Scientist: The target is an HD-GYP domain-containing protein from Deinococcus, possibly just one domain of it: MNEYVPGQHSDRLPETFSLLSQAPDAIVQDTCDEAGIWMRQLLGRPVEGHECQVTLLALRLALEAGEVRTTQGIRQVIWAGMLHDIGKSAIDPRIINKPGGLTDQEQEIMRHHPSLGRRLASMAPGVDAEILTAINHHHERWDGQGYPAGLIGESIPMLARILKVADVYDALVTDRPYRPAWSTEEAVTYLMNHAGTDFDPRLVRVFVHQVLCTHGSQDSQFPEF

The starting design is a 92-residue minibinder: MSVERLQELVQELFDAVHELTAKFLKDNAPFARPYKPDPDSVDFDTGPYYSADDDPDITPEEREGAKRRFQPLMDLVDGKFDEYFEKVRAAQ

Predicted starting complex, target first:
């Protein structure tokens, strides 16, 4: 039984998510709440800031790139963003939280989080095949050197390509235990230098020129609206 | 199914997967190779790492042997997911 209560779950969303929805499309807020409630019911914990940040960036990228124009498309981006890393819940926390370098074996276990995530997400009522495919492939590389399937170029689902740009950017500009946050300029340089290898080059151009530069306020971490 | 029962089932799944991976890592510790962090790495799902090409002591045969040892672990993990899905479907 779904025991959703409006408002309660949204109290745990990051401030950035709230600011994006200050003049909200109700679909965006309702879908974020729906996905967050399902994840909380399954995992017993609230959605974390990384998933929320990636979701916001991915949604802006999808909209600016013209890849999403419908309510269904918006829901798909949000569900895929919120759930993209859910497979890490099945990976031993001692690997996830290891303070030092991983062994090759631990790294290979980590490389399975997209496929494990697809399996977990398949039980979510708001999730369709396009969302599951995006979760499964969000670590594919444009050049075919990614995982799990080694898909190349446009064979990679569009939503997975969007997620990868957003996910890597957020990781670069966020402090990590082993690495301080990069500046926006450093992160942009990385994205541009890896367009055509790691990333869909068109999506990188839209992200840099339409998402990061629009309103000038999205340099590293928070919108200034 | 109640939220509490669902959470119990998924925790049983996670515990089983964690036990399988812990046993695999213990049993295969002699074959493990360091994965040296690349400070410029952007795969933050796994933390810092560098490619296997940066470990000059690993032979192609050793890499293939590691992959062969890894597949039985994933087969067992898949089995635990199948058991979980059957329990969830049976409770609905």
């Amino acid at each position: 039984m779904n025991e959703y209560v409006p408002g309660q779950h949204s109290d745990r969303l990051p401030e950035t998510f709230s600011l994006l929805s200050q003049a909200p499309d109700a679909i965006v807020q309702d879908t974020c709440d729906e996905a967050g409630i399902w994840m909380r019911q399954l995992l017993g914990r609230p959605v974390e800031g990384h998933e929320c940040q990636v979701t916001l960036l991915a949604l802006r990228l999808a909209l600016e790139a013209g890849e999403v124009r419908t309510t269904q498309g918006i829901r798909q981006v949000i569900w895929a963003g919120m759930l993209h890393d859910i497979g890490k819940s099945a990976i031993d926390p001692r690997i996830i939280n290891k303070p030092g370098g991983l062994t090759d074996q631990e790294q290979e276990i980590m490389r399975h989080h997209p496929s494990l995530g697809r399996r977990l997400a398949s039980m979510a009522p708001g999730v369709d095949a396009e969302i599951l495919t995006a979760i499964n492939h969000h670590h594919e590389r444009w050049d075919g050197q990614g995982y799990p399937a080694g898909l190349i170029g446009e064979s990679i689902p569009m939503l997975a390509r969007i997620l990868k740009v957003a996910d890597v950017y957020d990781a670069l500009v966020t402090d990590r235990p082993y690495r301080p946050a990069w500046s926006t300029e450093e992160a942009v340089t990385y994205l541009m230098n890896h367009a055509g290898t790691d990333f869909d080059p068109r999506l990188v151009r839209v992200f840099v020129h339409q998402v990061l530069c629009t309103h000038g306020s999205q340099d590293s971490q928070f919108p200034e609206f | 199914m109640s939220v509490e029962r669902l959470q119990e089932l998924v925790q049983e799944l996670f515990d089983a997967v964690h036990e399988l991976t812990a046993k695999f890592l213990k049993d295969n510790a002699p074959f493990a190779r360091p994965y040296k962090p690349d400070p410029d790495s952007v795969d933050f799902d796994t933390g810092p790492y560098y490619s296997a090409d940066d470990d000059p002591d690993i032979t192609p045969e050793e890499r293939e042997g590691a992959k062969r040892r890894f597949q039985p672990l994933m087969d067992l993990v898949d089995g635990k997911f199948d058991e979980y899905f059957e329990k969830v479907r049976a409770a609905q």

Where do they meet?

Colleague: Every structure and outcome here is a computed prediction, with no experiment behind it. The binder's first helix lies across target Leu42, Leu43, Ala90 and Ile109. Its second helix follows the target from Glu108 to Met123, passing Leu116, Arg119 and Leu120. The long loop between the helices runs along target Leu102 to Gln107 and reaches a polar region around Lys88.

Scientist: What does Phe14Ser do, in the binder's first helix?

Colleague: It brings a large predicted loss. Phe14 rests against target Leu43, Ser89, Ala90 and Leu120, a mostly nonpolar patch. Serine trades that packing for a hydrogen bond to the Ser89 backbone, which probably cannot repay the lost hydrophobic burial. The starting design remains the parent, the best so far and the basis for the next step.

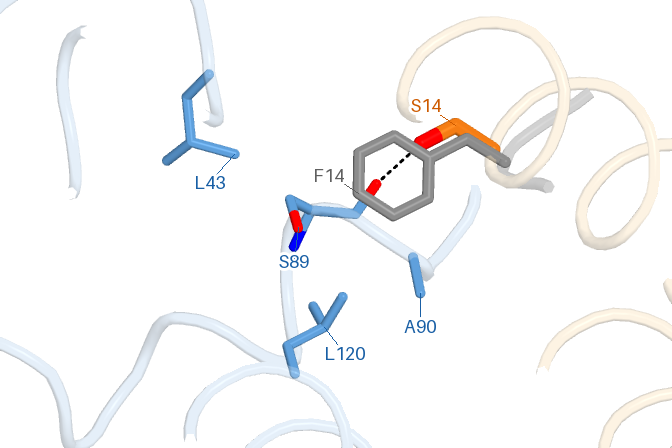
Phe14Ser, with the old side chain gray, the new one orange, and target Leu43, Ser89, Ala90 and Leu120 blue. Throughout, dashed lines are the polar contacts of just the one model drawn; the description keeps to bonds found in a majority of the models.

Scientist: And Phe24Trp, farther along that helix?

Colleague: The prediction is essentially unchanged. Either ring lies against target Gln105, and the larger one finds no additional partner. The parent keeps Phe24.

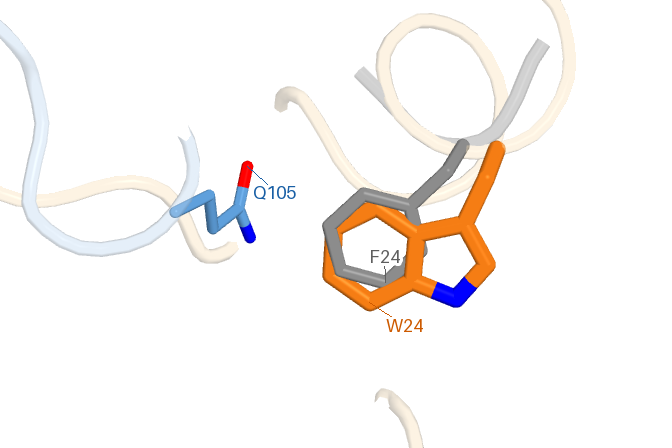
Phe24Trp beside target Gln105.

Scientist: How does Tyr35Arg + Phe81Ile fare?

Colleague: That pair is a predicted loss. In the binder's loop, Tyr35 touches target Gln107 and makes a backbone-to-backbone hydrogen bond with Leu102. Arginine instead meets target Thr103 and Asp104, with its positive charge near Arg111. In the second helix, Phe81 covers target Leu116, Arg119 and Leu120, whereas isoleucine reaches only Arg119. Repulsion, reduced packing or both could be responsible.

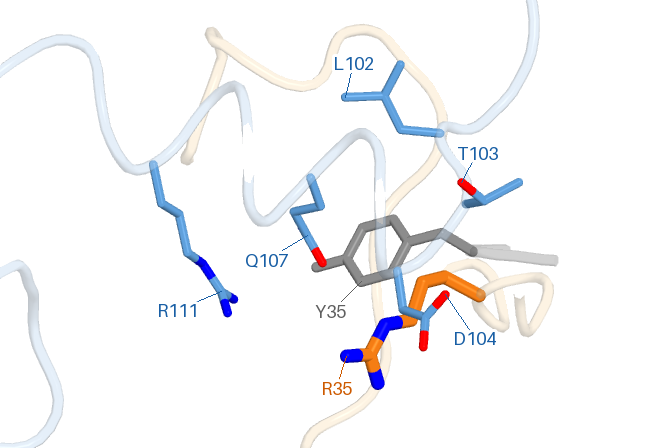
Tyr35Arg with target Leu102, Thr103, Asp104, Gln107 and Arg111.

Scientist: What about Leu25Phe + Phe81Arg?

Colleague: The predicted loss is large. Binder Leu25 normally sits among target Ile95, Glu106 and Ile109, but this variant cannot be placed reliably on the target, so its contacts are unknown. A ring might crowd position 25, and a charge at 81 might suit the target's leucines poorly, though both ideas are conjecture.

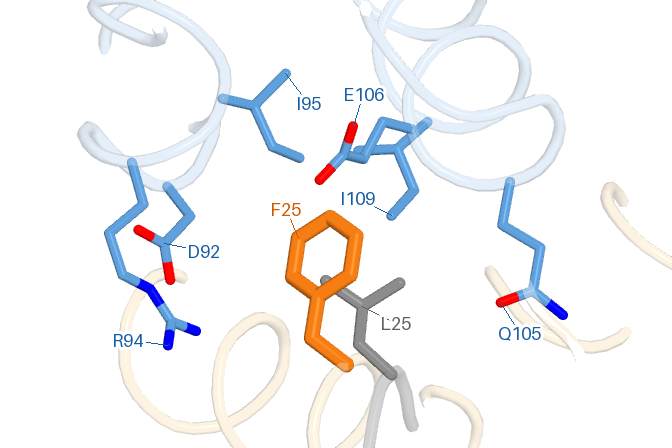
Leu25Phe with nearby target residues, including Ile95, Glu106 and Ile109.

Scientist: What happens with Phe14Trp + Tyr35Glu?

Colleague: Another large predicted loss. Tryptophan retains target Ser89, Ala90 and Leu120 but misses Leu43. Glutamate gives up the Leu102 backbone bond and the Gln107 contact, touching target Gly101 instead. Binder Leu6, Ala32 and Phe70 also lose contacts, suggesting a wider disturbance that cannot be assigned to either mutation alone.

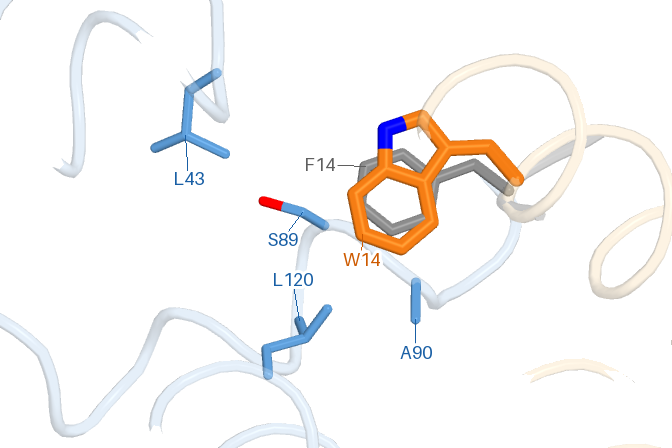
Phe14Trp among target Leu43, Ser89, Ala90 and Leu120.

Scientist: And Asp82Glu, in the second helix?

Colleague: It comes out about level in the predictions. Both acids form a salt bridge with target Arg119, whose flexible side chain probably accommodates either length. Binder Pro48 loses touch with target Tyr178 at little apparent cost. The starting design is still the parent.

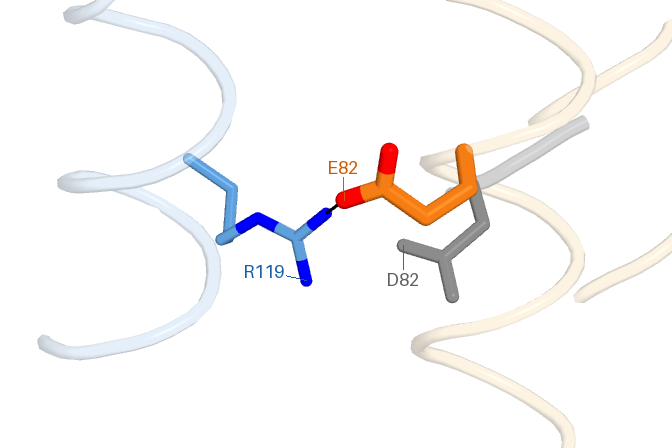
Asp82Glu beside target Arg119.

Scientist: What comes of Tyr35Leu + Phe44Glu, both in the loop?

Colleague: This step gives a predicted gain, and both mutations enter the parent. Leucine nestles against target Leu102, Thr103, Asp104 and Gln107. Tyrosine's backbone bond to Leu102 is absent here, though Leu35 makes it in later models. Binder position 44 exchanges packing against target Ala171, Leu172 and Arg179 for a salt bridge with Arg176, while approaching the like charges of Asp85 and Asp167.

Elsewhere, the backbones of binder Tyr50 and Ala52 gain hydrogen bonds to target Gln107, and binder Asp43 loses its bond to target Tyr147. The loop may be better seated overall, but neither mutation can take the credit separately.

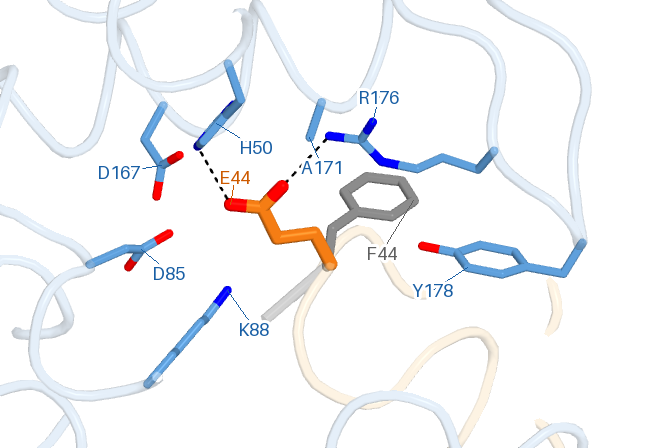
Phe44Glu with surrounding target residues, including Asp85, Asp167, Ala171 and Arg176.

Scientist: On that parent, what does Pro48Met + Asp78Trp do?

Colleague: Little change is predicted, and neither is kept. Methionine lacks proline's contact with target Tyr178 and finds no lasting substitute. Binder Asp78 has a salt bridge and a backbone hydrogen bond to target Arg119, while tryptophan spreads over Ser115, Leu116 and Arg119. That added packing may offset the lost interactions, which include binder Glu44's bridge to target Arg176.

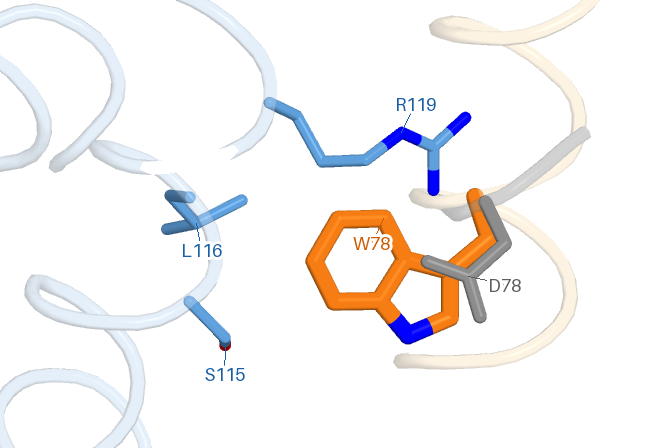
Asp78Trp with target Ser115, Leu116 and Arg119.

Scientist: How about Phe70Val, in the second helix?

Colleague: A gain is predicted, so Val70 joins the parent. Phenylalanine contacts target Glu108, Ile109 and His112, and valine keeps only the first two. Meanwhile, binder Phe24 picks up target Ile109, Leu25 picks up Ile95, and the Asp43 backbone bonds to Tyr178, although binder His18 loses its bonds to the target backbone. A compact side chain may let neighbouring parts of the binder settle more closely.

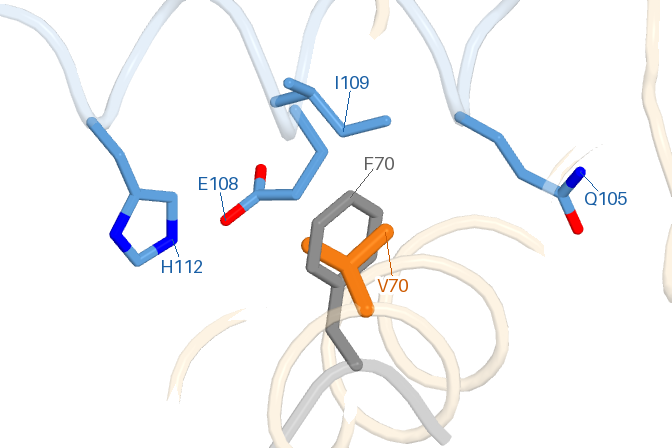
Phe70Val with target Gln105, Glu108, Ile109 and His112.

Scientist: What does Glu44Pro do in the loop?

Colleague: It is predicted to be roughly neutral, and Glu44 stays. Proline keeps the contact with target Ala171, while shedding both the Arg176 salt bridge and the negative charge near Asp85 and Asp167. Those effects may cancel, and the bridge itself appears dispensable.

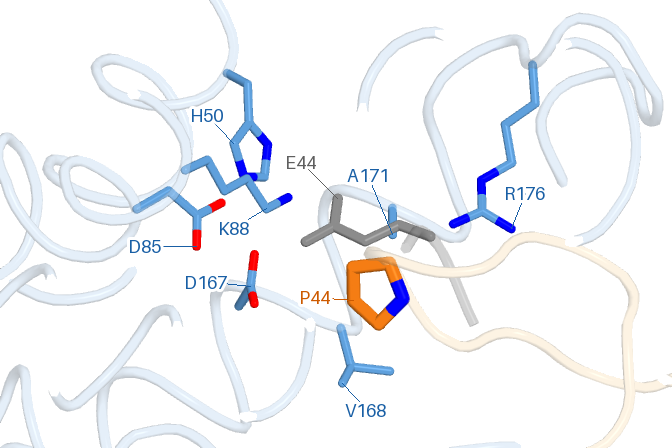
Glu44Pro with nearby target residues, including Asp85, Asp167, Ala171 and Arg176.

Scientist: And next door, Asp45Ser?

Colleague: The result is a predicted loss. Aspartate forms a salt bridge with target Lys88, whereas serine makes hydrogen bonds to Lys88 and His139. A neutral hydroxyl probably complements the lysine less well. Distant contacts shift too, including loss of the bridge from binder Arg63 to target Glu108, so the cause may not be purely local.

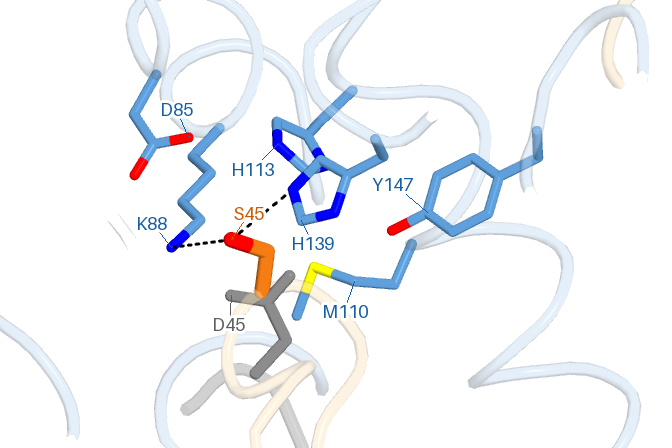
Asp45Ser with surrounding target residues, including Asp85, Lys88, His113 and His139.

Scientist: How does Val70Met compare with the parent?

Colleague: It shows a predicted loss, so valine stays. Methionine keeps target Glu108 and Ile109 and adds Gln105. However, binder Arg69 loses its hydrogen bond to that glutamine, and binder Phe24 and Lys67 lose packing, even as His18 and Thr21 gain some. Since valine also outperforms phenylalanine, a bigger side chain here seems to make its extra contacts at its neighbours' expense.

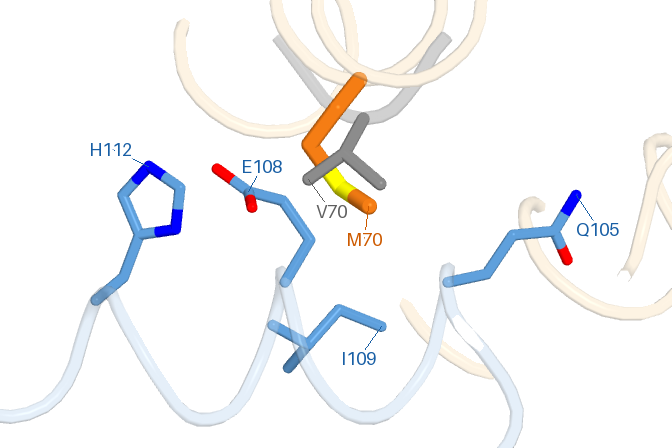
Val70Met with target Gln105, Glu108, Ile109 and His112.

Scientist: What about Ala22Arg + Glu62His, one in each helix?

Colleague: Together they produce a predicted loss. Binder Ala22 only grazes target Asp92 and Arg94. Arginine forms a salt bridge with the former but comes close to the latter's positive charge, which may undercut the benefit. Binder position 62 just brushes target Asp104 either way. Binder Asp43 and Arg63 also lose their links to target Tyr178 and Glu108, and the responsibility of each mutation is unclear.

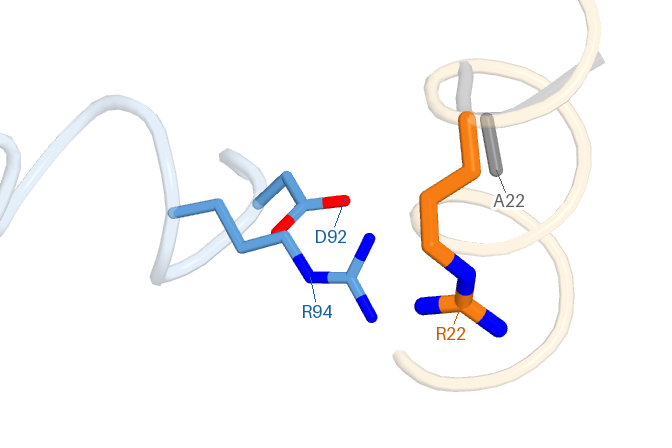
Ala22Arg beside target Asp92 and Arg94.

Scientist: And Ala32Gly + Arg63Ile?

Colleague: This, too, is a predicted loss. Binder Ala32 leans on target Thr103, while glycine merely skims that region and may loosen the loop. Isoleucine at 63 has no consistent target partner, so the Glu108 salt bridge disappears along with any repulsion from target Arg111. Either mutation could contribute.

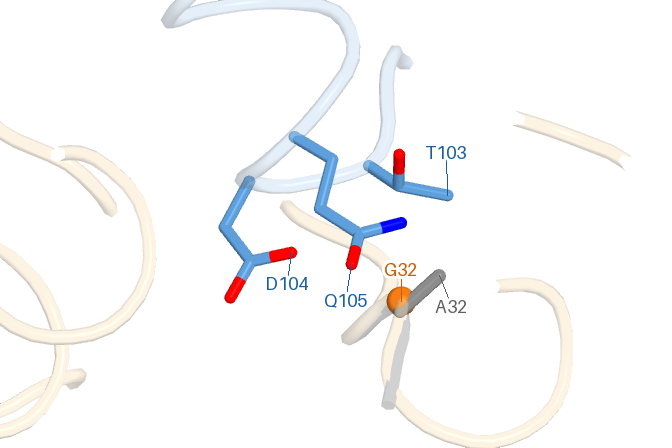
Ala32Gly with target Thr103, Asp104 and Gln105.

Scientist: What is the effect of Phe14Leu + Asp78Leu?

Colleague: The prediction hardly moves, and the parent stands. Leu14 holds target Ser89 and Ala90 but no longer reaches Leu43 or Leu120. Leu78 replaces the polar bonds to target Arg119 with packing. Binder Val17 and His18 gain contact with target Ala90, perhaps compensating. In this pairing, at least, position 14 tolerates a smaller hydrophobic residue.

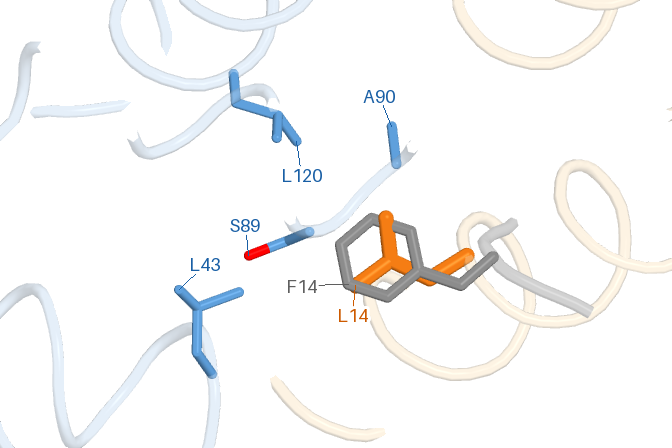
Phe14Leu among target Leu43, Ser89, Ala90 and Leu120.

Scientist: How does Val10Tyr + Leu35Gln turn out?

Colleague: As a predicted loss. In the first helix, tyrosine keeps valine's contact with target Leu42 and adds Leu120. In the loop, glutamine retains target Thr103 and Asp104 but loses Gln107 and Leu102, including the backbone bond. That resembles the other polar replacements at 35, although a cost from Tyr10 cannot be excluded.

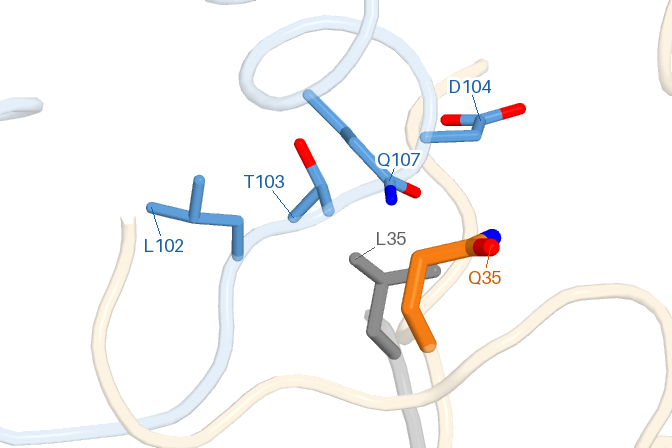
Leu35Gln with target Leu102, Thr103, Asp104 and Gln107.

Scientist: Which design ranks best overall?

Colleague: The one carrying Tyr35Leu + Phe44Glu + Phe70Val, a large predicted gain over the start, with a confidently modelled interface: MSVERLQELVQELFDAVHELTAKFLKDNAPFARPLKPDPDSVDEDTGPYYSADDDPDITPEEREGAKRRVQPLMDLVDGKFDEYFEKVRAAQ

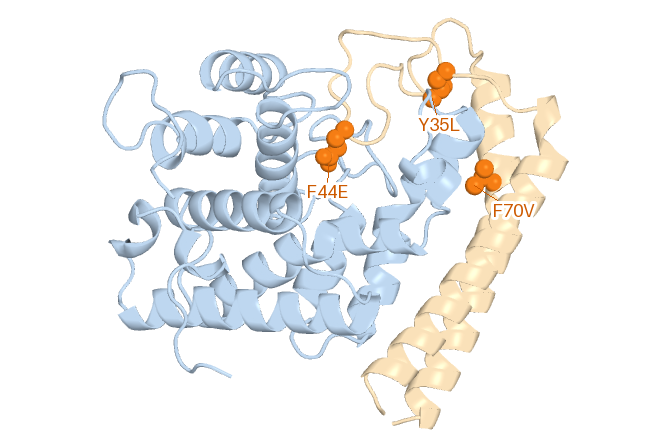
The whole final complex, with the target pale blue, the binder pale orange, and the side chains from Tyr35Leu + Phe44Glu + Phe70Val as orange spheres.

Scientist: So what does this target want from a binder?

Colleague: On the helices, the predictions favor hydrophobic side chains sized to their sites. That means phenylalanine at binder 14 for the patch around target Ala90, with leucine tolerated in one pairing, and compact valine at 70 against target Glu108 and Ile109. Binder Phe81, over target Leu116 and Leu120, also seems worth keeping, though it changes only in pairs.

In the loop, they favor aspartate at 45 for target Lys88. Leucine at 35, along target Leu102 to Gln107, looks preferable too, again on paired evidence. There is more latitude at binder 44, which accepts glutamate or proline, and at 24, 78 and 82.

The predictions argue against serine at 14 or 45 and bulkier residues at 70. Less directly, they discourage tryptophan at 14 and arginine, glutamate or glutamine at 35. They also caution against judging a mutation by one new contact, without checking nearby charges and what the rest of the binder gives up.